# Nanobody design review: Arabidopsis thaliana SKP1-like protein 9

Target, SKP1-like protein 9: MSTKKIILKSSDGHSFEVEEEAARQCQIIIAHMSENDCTDNGIPLPNVTGKILAMVIEYCNKHHVDAANPCSDDDLKKWDKEFMEKDTSTIFDLIKAANYLNIKSLFDLACQTVAEIIKGNTPEQIREFFNIENDLTPEEEAAIRRENKWAFE

Starting nanobody, numbered sequentially along the chain: QLQLVESGGGLVQPGGSLRLSCEASGFTSSNLLEYWYRQAPGKQRELVAFIIMSTYDEYADSVKGRFTISRDNAKNTVYLQMNSLRPEDTAIYYCAKGDEDLGSFRIYWGKGTPVTVSS

This is the structural model for those sequences.
């Protein structure tokens, strides 16, 4: 059996080799294959960082393999739950990436993870939960704002 | 600077309809998380509905099938269409919006708009 690989390039310059069949199940390639890129050039993904793209590829690889073994549905659900054990900013980055890449199953999984947090908490708890995830010192926050002020003008 | 302003509340008879609006100003174009919650007199605050990325929505069981959350990107406004209203829907309704600011995700709340469903 031939296992053709494709190359995906993240917004920050990382390259990833992915089995074409795994990418087709998650529709990463379908939207970009009509652009007539050479196989050696890779498919650029300007809206997805290498960190997030690595996670997307991990998801796609797991779901491609397990689609050939449907009797493992309970194991796949457990894997998905463990896969979503990430900080809140990463979950939102996955939502944005899955939406951009048109990977509906990942988008739904990540949205459902956020939904469980929101439904299980009061508005005050939701606010503290999300704000705690981004805990910078006042000095660190001020420094970041000063260095990125040009980006907001 | 950052503001959420609710409007559209009022007095309505059971079985009636209201449409609440939440206009956001000063926020980025990120629409990661927007939601409505309510608080009735003497009750705890409860979630009503939320929308993620302007497309994924869910509802509290008590309002599912009667309420619809939606958004108008051009007006930067979130709506709550409330149909088949019941006396137990009487509450102050608040909108909330999450916004990303330099790597920080923060949630902001509006002042609320009162809704009374009289029997």
């Amino acid at each position: 059996m031939s296992t053709k690989k494709i190359i995906l390039k993240s917004s920050d310059g990382h390259s990833f080799e992915v089995e074409e069949e795994a990418a087709r199940q998650c529709q990463i390639i379908i939207a970009h294959m009509s652009e007539n890129d050479c196989t050696d050039n890779g498919i650029p993904l300007p809206n997805v960082t290498g960190k997030i793209l690595a996670m997307v590829i991990e998801y796609c690889n797991k779901h491609h393999v397990d689609a050939a073994n449907p009797c493992s549905d309970d194991d796949l659900k457990k894997w998905d739950k463990e896969f979503m054990e990430k900080d809140t900013s990463t979950i939102f980055d996955l939502i944005k990436a899955a939406n951009y890449l048109n990977i509906k199953s990942l988008f739904d999984l990540a949205c459902q993870t956020v939904a469980e947090i929101i439904k299980g908490n009061t508005p005050e708890q939701i606010r503290e939960f999300f704000n705690i995830e981004n805990d910078l010192t006042p000095e660190e926050e001020a420094a970041i704002r000063r260095e990125n002020k040009w980006a907001f003008e | 600077q950052l503001q959420l302003v609710e409007s559209g509340g009022g007095l309505v008879q059971p079985g009636g309809s209201l449409r609440l609006s939440c206009e956001a100003s000063g926020f980025t174009s990120s629409n990661l998380l927007e939601y409505w919650y309510r608080q009735a007199p003497g009750k705890q605050r409860e979630l009503v509905a939320f929308i993620i990325m302007s497309t994924y929505d869910e509802y509290a069981d008590s309002v599912k099938g009667r309420f619809t959350i939606s958004r108008d990107n051009a007006k930067n406004t979130v709506y709550l269409q409330m149909n088949s209203l019941r006396p137990e829907d009487t509450a102050i309704y608040y909108c909330a919006k999450g916004d990303e600011d330099l790597g920080s995700f923060r949630i902001y709340w509006g002042k609320g708009t009162p809704v009374t469903v009289s029997s």

Every structure here is a prediction, and whether a substitution strengthens, weakens or maintains binding is computed rather than measured.

Design 1. With Y35→F, I52→V and S104→L, the binder underperforms the starting design in silico. Binder V52 keeps target I95 and C111 but no longer reaches V114, and binder F35 loses the tyrosine's faint contact with target P123 and I126. Binder L104 meets target E133 in a shifted pose. Looser hydrophobic packing may contribute to the loss.

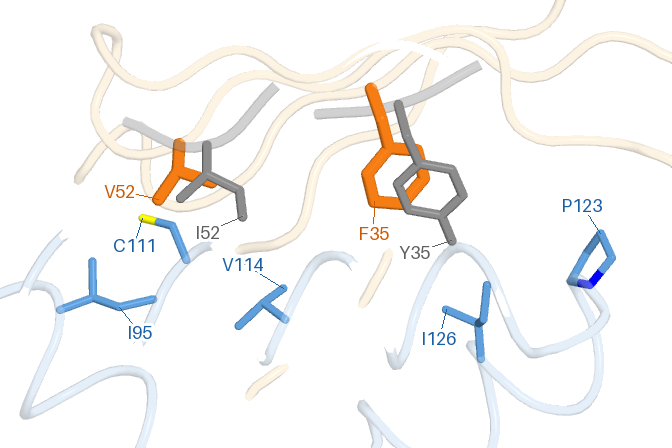
I52→V and Y35→F, with old side chains gray and new ones orange, beside target I95, C111, V114, P123 and I126 in blue. Here and below, any dashes link polar atoms that lie close in one sampled model; some don't hold up in repeat predictions, and the text doesn't count them.

Design 2. E58→W, Y59→D and L102→V together underperform the start. Tryptophan reaches target Q112 and A115 but gives up the salt bridge to target K119, while the shorter V102 loses target I144 and R145. Binder D59 makes no lasting contact, and the binder shifts. The new contacts apparently do not repay those lost.

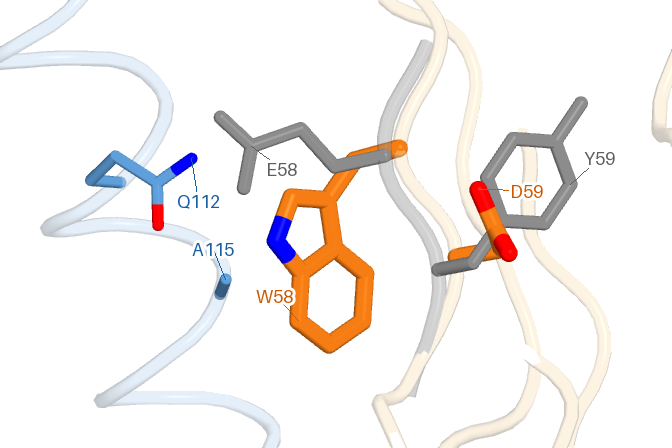
E58→W and Y59→D near target Q112 and A115, with the old binder overlaid on the new pose.

Design 3. S30→I, S104→P and I107→D leave predicted performance about level, so the start remains the working design. Binder I30 gains target K96, while P104 has no steady partner. Binder D107 trades hydrophobic contact with target I126 and F130 for I132 and a salt bridge to R127. Its closeness to the like-charged target D135 may offset that gain.

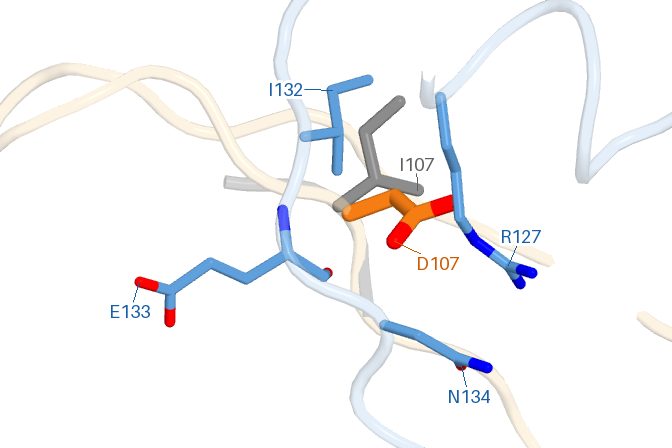
I107→D among target R127, I132, E133 and N134, with the old binder overlaid on the new pose.

Design 4. The combination T55→Y, L102→E and F105→L underperforms in silico. Binder Y55 settles against target F107, but E102 loses target I144 and R145, and binder L105 holds target F92 without F130. The binder also moves, shedding contacts with target I118 and P123, so the cost may be spread across the interface.

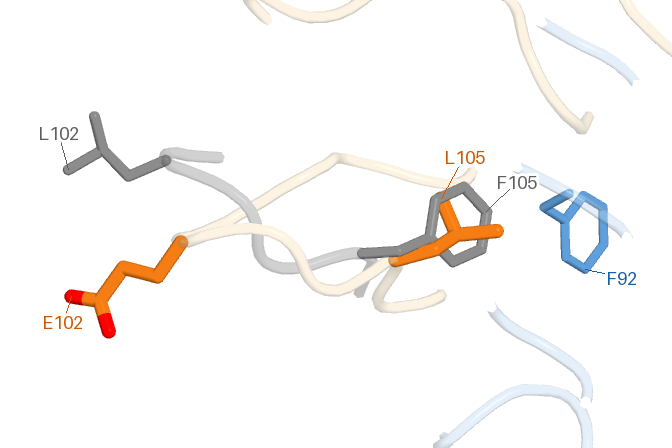
F105→L and L102→E with target F92, the old binder superposed on the new pose.

Design 5. T55→M, F105→Q and R106→H perform on a par with the working design and are not kept. Binder M55 lies against target N99 and F107. In a shifted pose, binder Q105 and H106 hydrogen-bond to the target loop at E133 and N134, but give up target F92 and the salt bridge to E141. The exchange appears roughly even.

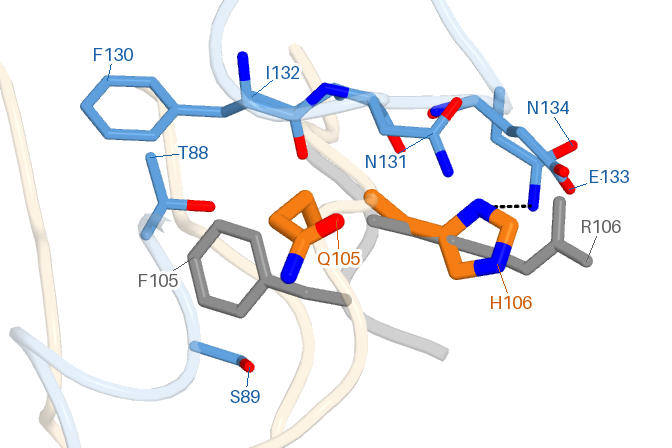
F105→Q and R106→H along target F130 to N134, with the old binder overlaid on the new pose.

Design 6. A binder carrying F50→Y, E58→D and R106→Y slightly underperforms in silico. Both Y50 and the shorter D58 lose target K119, removing a salt bridge as the pose changes. Binder Y106 replaces its charge pairing with target E141 by packing there and hydrogen bonds to target N131 and N134, which may partly compensate.

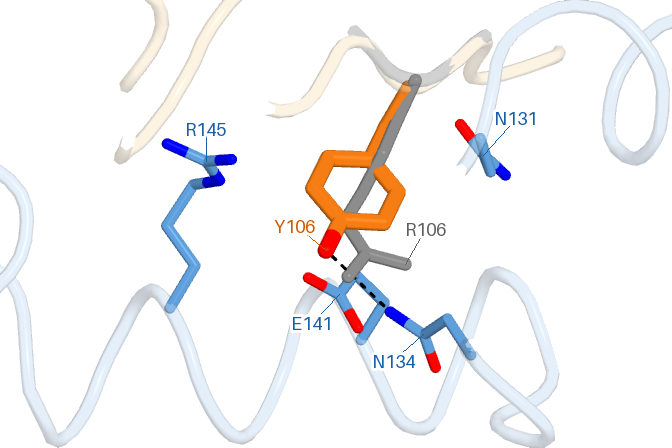
R106→Y beside target N131, N134, E141 and R145, the old binder superposed on the new pose.

Design 7. T55→R, F105→L and R106→Y outperform the start in silico and give the new working design. Where threonine only grazes target F107, the long R55 rests against it and hydrogen-bonds to target N99. Binder L105 retains target F92 and F130, and Y106 exchanges the salt bridge to target E141 for contact with target R127 and N131. The arginine is a plausible contributor, but the pose shifts and no substitution is tested alone.

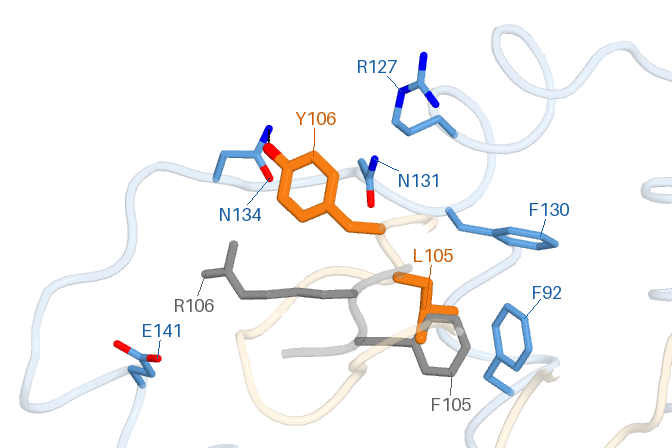
R106→Y and F105→L with target F92, R127, F130, N131 and E141.

Design 8. Adding S30→I, D99→Y and I107→E makes little computed difference, and the working design stands. Binder I30 reaches target K96, and Y99 hydrogen-bonds to target D135. Binder E107 leaves target I126 for a salt bridge to R127 and backbone bonds to E133 and D135. Meanwhile binder L33, Y35 and L47 slip off target I118, perhaps cancelling the polar gains.

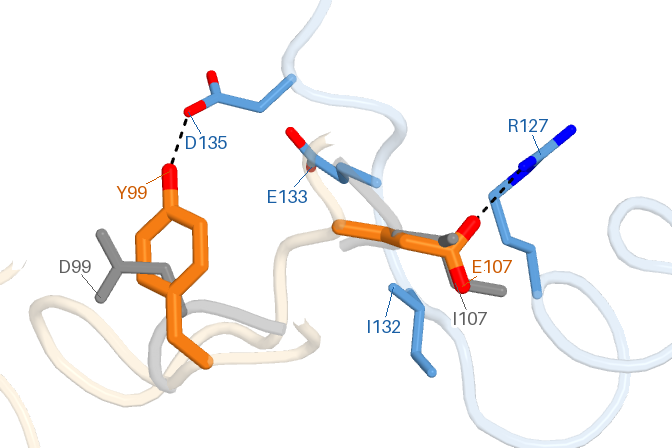
I107→E and D99→Y near target R127, I132, E133 and D135, with the old binder overlaid on the new pose.

Design 9. With L33→I, D101→I and I107→E, the binder outperforms the working design in silico and replaces it. Binder I101 finds target I144, a hydrophobic partner, where aspartate has no steady contact. Binder E107 again pairs with target R127 and also touches I132. The pose shifts, and binder I33 loses target F130 but keeps F92 and I118. Since design 8 shares E107, its value seems to depend on the accompanying substitutions.

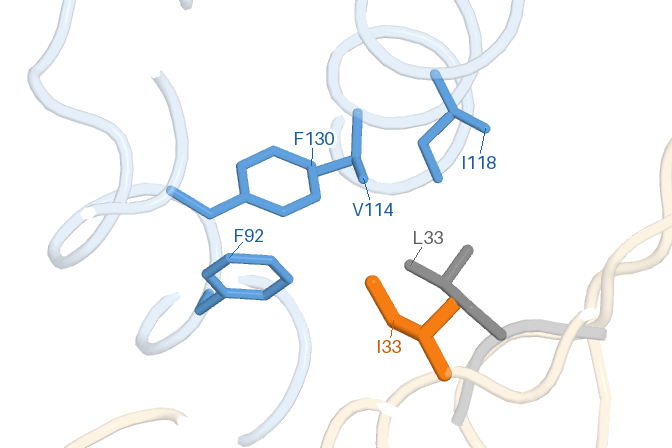
L33→I among target F92, V114, I118 and F130.

Design 10. D57→T, G98→L and S104→R slightly outperform design 9 in silico, and all three are carried forward. Leucine puts a hydrophobic side chain against target F130 and I132, where glycine offers none. Binder R104 turns a glancing contact with target E133 into a salt bridge. Either could explain the small gain, whereas binder position 57 stays off the target.

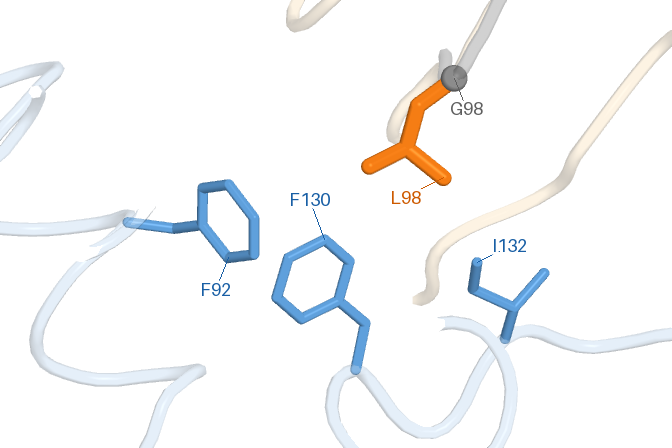
G98→L beside target F92, F130 and I132.

Design 11. Y56→K, L98→I and Y108→D underperform the working design. Binder Y56 spans target F107, D108, C111 and Q112, of which lysine keeps only C111. Binder D108 loses the tyrosine's hydrogen bonds to target E141 and R145, while I98 preserves the leucine's contacts. Removing one or both aromatic rings is the likelier cause.

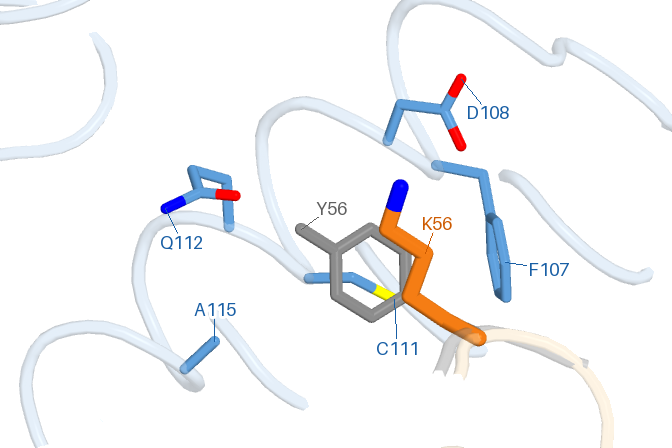
Y56→K against target F107, D108, C111, Q112 and A115.

Design 12. L98→M, Y106→F and Y108→D roughly match the working design in silico and are set aside. Binder M98 adds target F92, and F106 extends to target E141 and I144. This time binder D108 pairs with target R145, though near the like-charged E141. Losing binder Y108 is thus tolerable in this setting, which points suspicion at Y56→K in design 11.

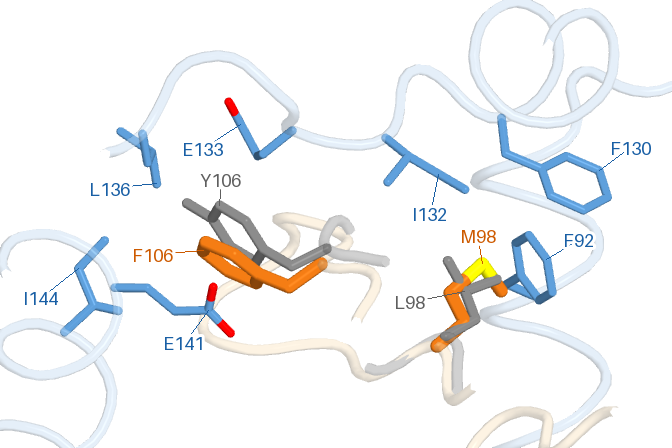
Y106→F and L98→M with target F92, F130, I132, L136, E141 and I144.

Design 13. Predicted performance holds steady with I52→V, I101→M and R104→K, so the working design is unchanged. Binder V52 again loses target V114, and K104 touches target E133 without the salt bridge. Binder M101 moves from target I144 to E141 and R145. New contacts from the binder's N-terminus may compensate, and valine at 52 evidently need not be costly.

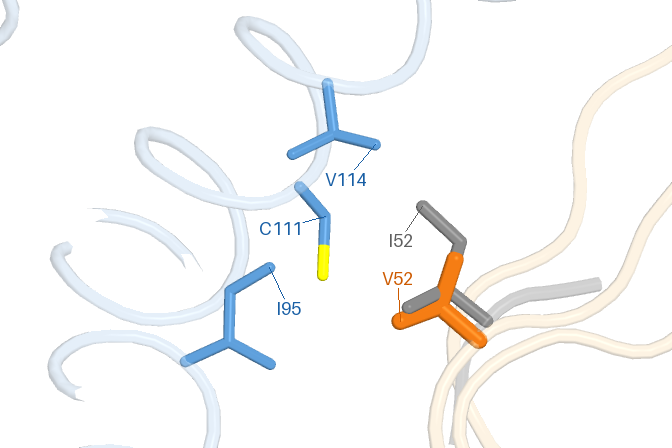
I52→V beside target I95, C111 and V114.

Design 14. E58→D, R104→V and Y106→R come out about even with the working design and are not adopted. Unlike in design 6, binder D58 keeps the salt bridge to target K119. Binder V104 still touches target E133 but cannot pair with its charge, while R106 leaves target L136 and pairs with E140. One salt bridge may stand in for another.

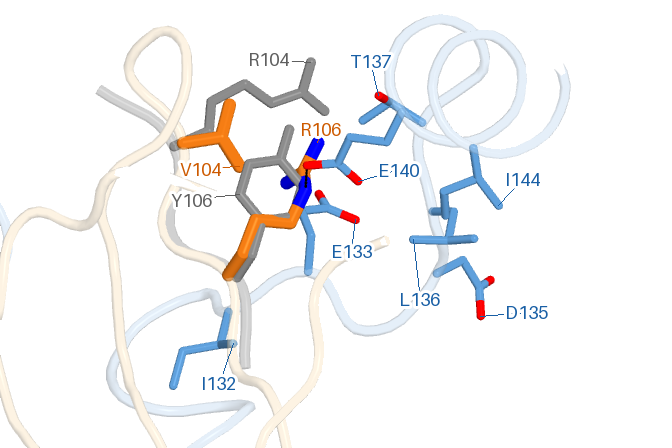
Y106→R and R104→V near target E133, L136 and E140.

Design 15. F27→W, M53→R and L105→Y bring no clear change in silico, and the working design stays. Binder residue 27 switches from target F152 to I144, and R53 keeps target F107 but loses K96 and N99. Binder Y105 exchanges target F130 for S89 while retaining F92, I132 and the backbone bond to E133, suggesting room for a larger ring.

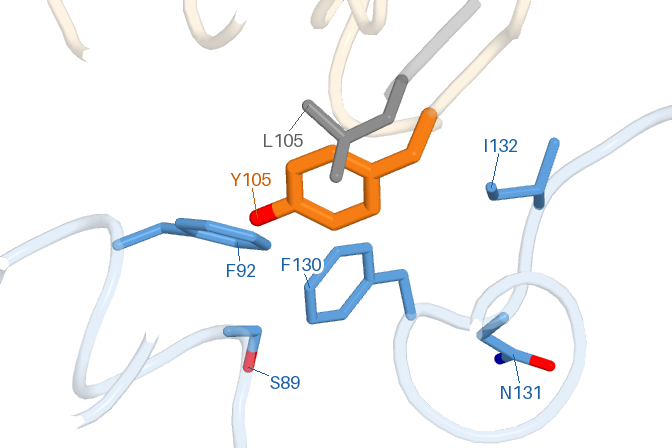
L105→Y among target S89, F92, F130 and I132.

Design 16. With Y35→R, L102→R and L105→I, the binder performs much like the working design and does not replace it. Binder R35 only brushes target I118, where tyrosine makes firm contact, and binder I105 keeps target F92 but loses F130 and I132. Binder R102 gains a salt bridge to target E147, possibly balancing the lost packing.

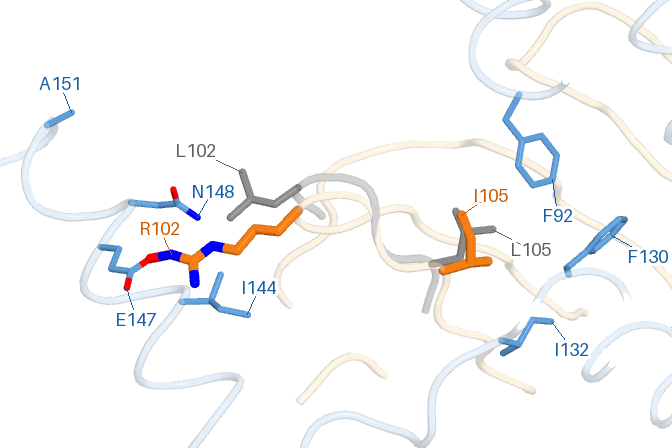
L105→I and L102→R with target F92, F130, I132 and E147.

The best overall is design 10, which far outperforms the start in silico and has a confidently predicted interface. It carries L33→I, T55→R, D57→T, G98→L, D101→I, S104→R, F105→L, R106→Y and I107→E.

Final sequence: QLQLVESGGGLVQPGGSLRLSCEASGFTSSNLIEYWYRQAPGKQRELVAFIIMSRYTEYADSVKGRFTISRDNAKNTVYLQMNSLRPEDTAIYYCAKLDEILGRLYEYWGKGTPVTVSS

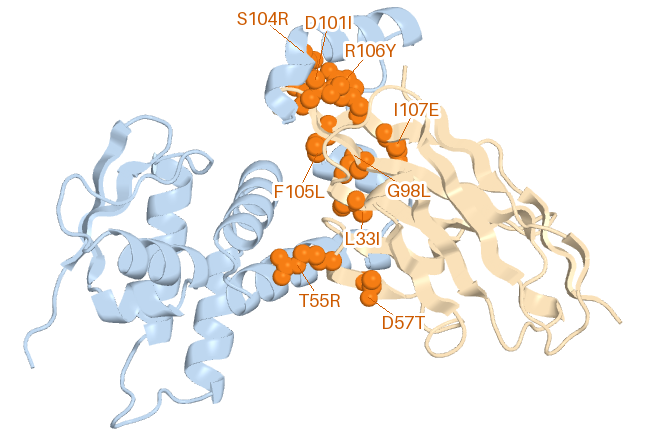
The whole final complex, with the target pale blue, the binder pale orange and side chains that differ from the start as orange spheres.

The predictions favor a binder that covers the target's hydrophobic helical surface. Binder I33, Y35, L47 and F50 gather around target I118, and binder I52 meets target I95, C111 and V114. Binder M53, R55 and Y56 surround target F107, where an aromatic ring at 56 and a long hydrogen-bonding side chain at 55 appear well suited. In CDR3, the favored design places leucines at 98 and 105 against target F130 and I132, and an isoleucine at 101 against target I144.

Around this core, the predictions favor complementary charges: acids at binder 58 and 107 for target K119 and R127, and arginine at 104 for target E133. Binder positions 104 to 106 accept varied side chains when other contacts compensate. Because substitutions come in groups, these single-position preferences are inferences.

The changes to avoid are those that accompany predicted losses: replacing binder Y56 with lysine, breaking the salt bridge to target K119, and removing hydrophobic contact without making up for it elsewhere.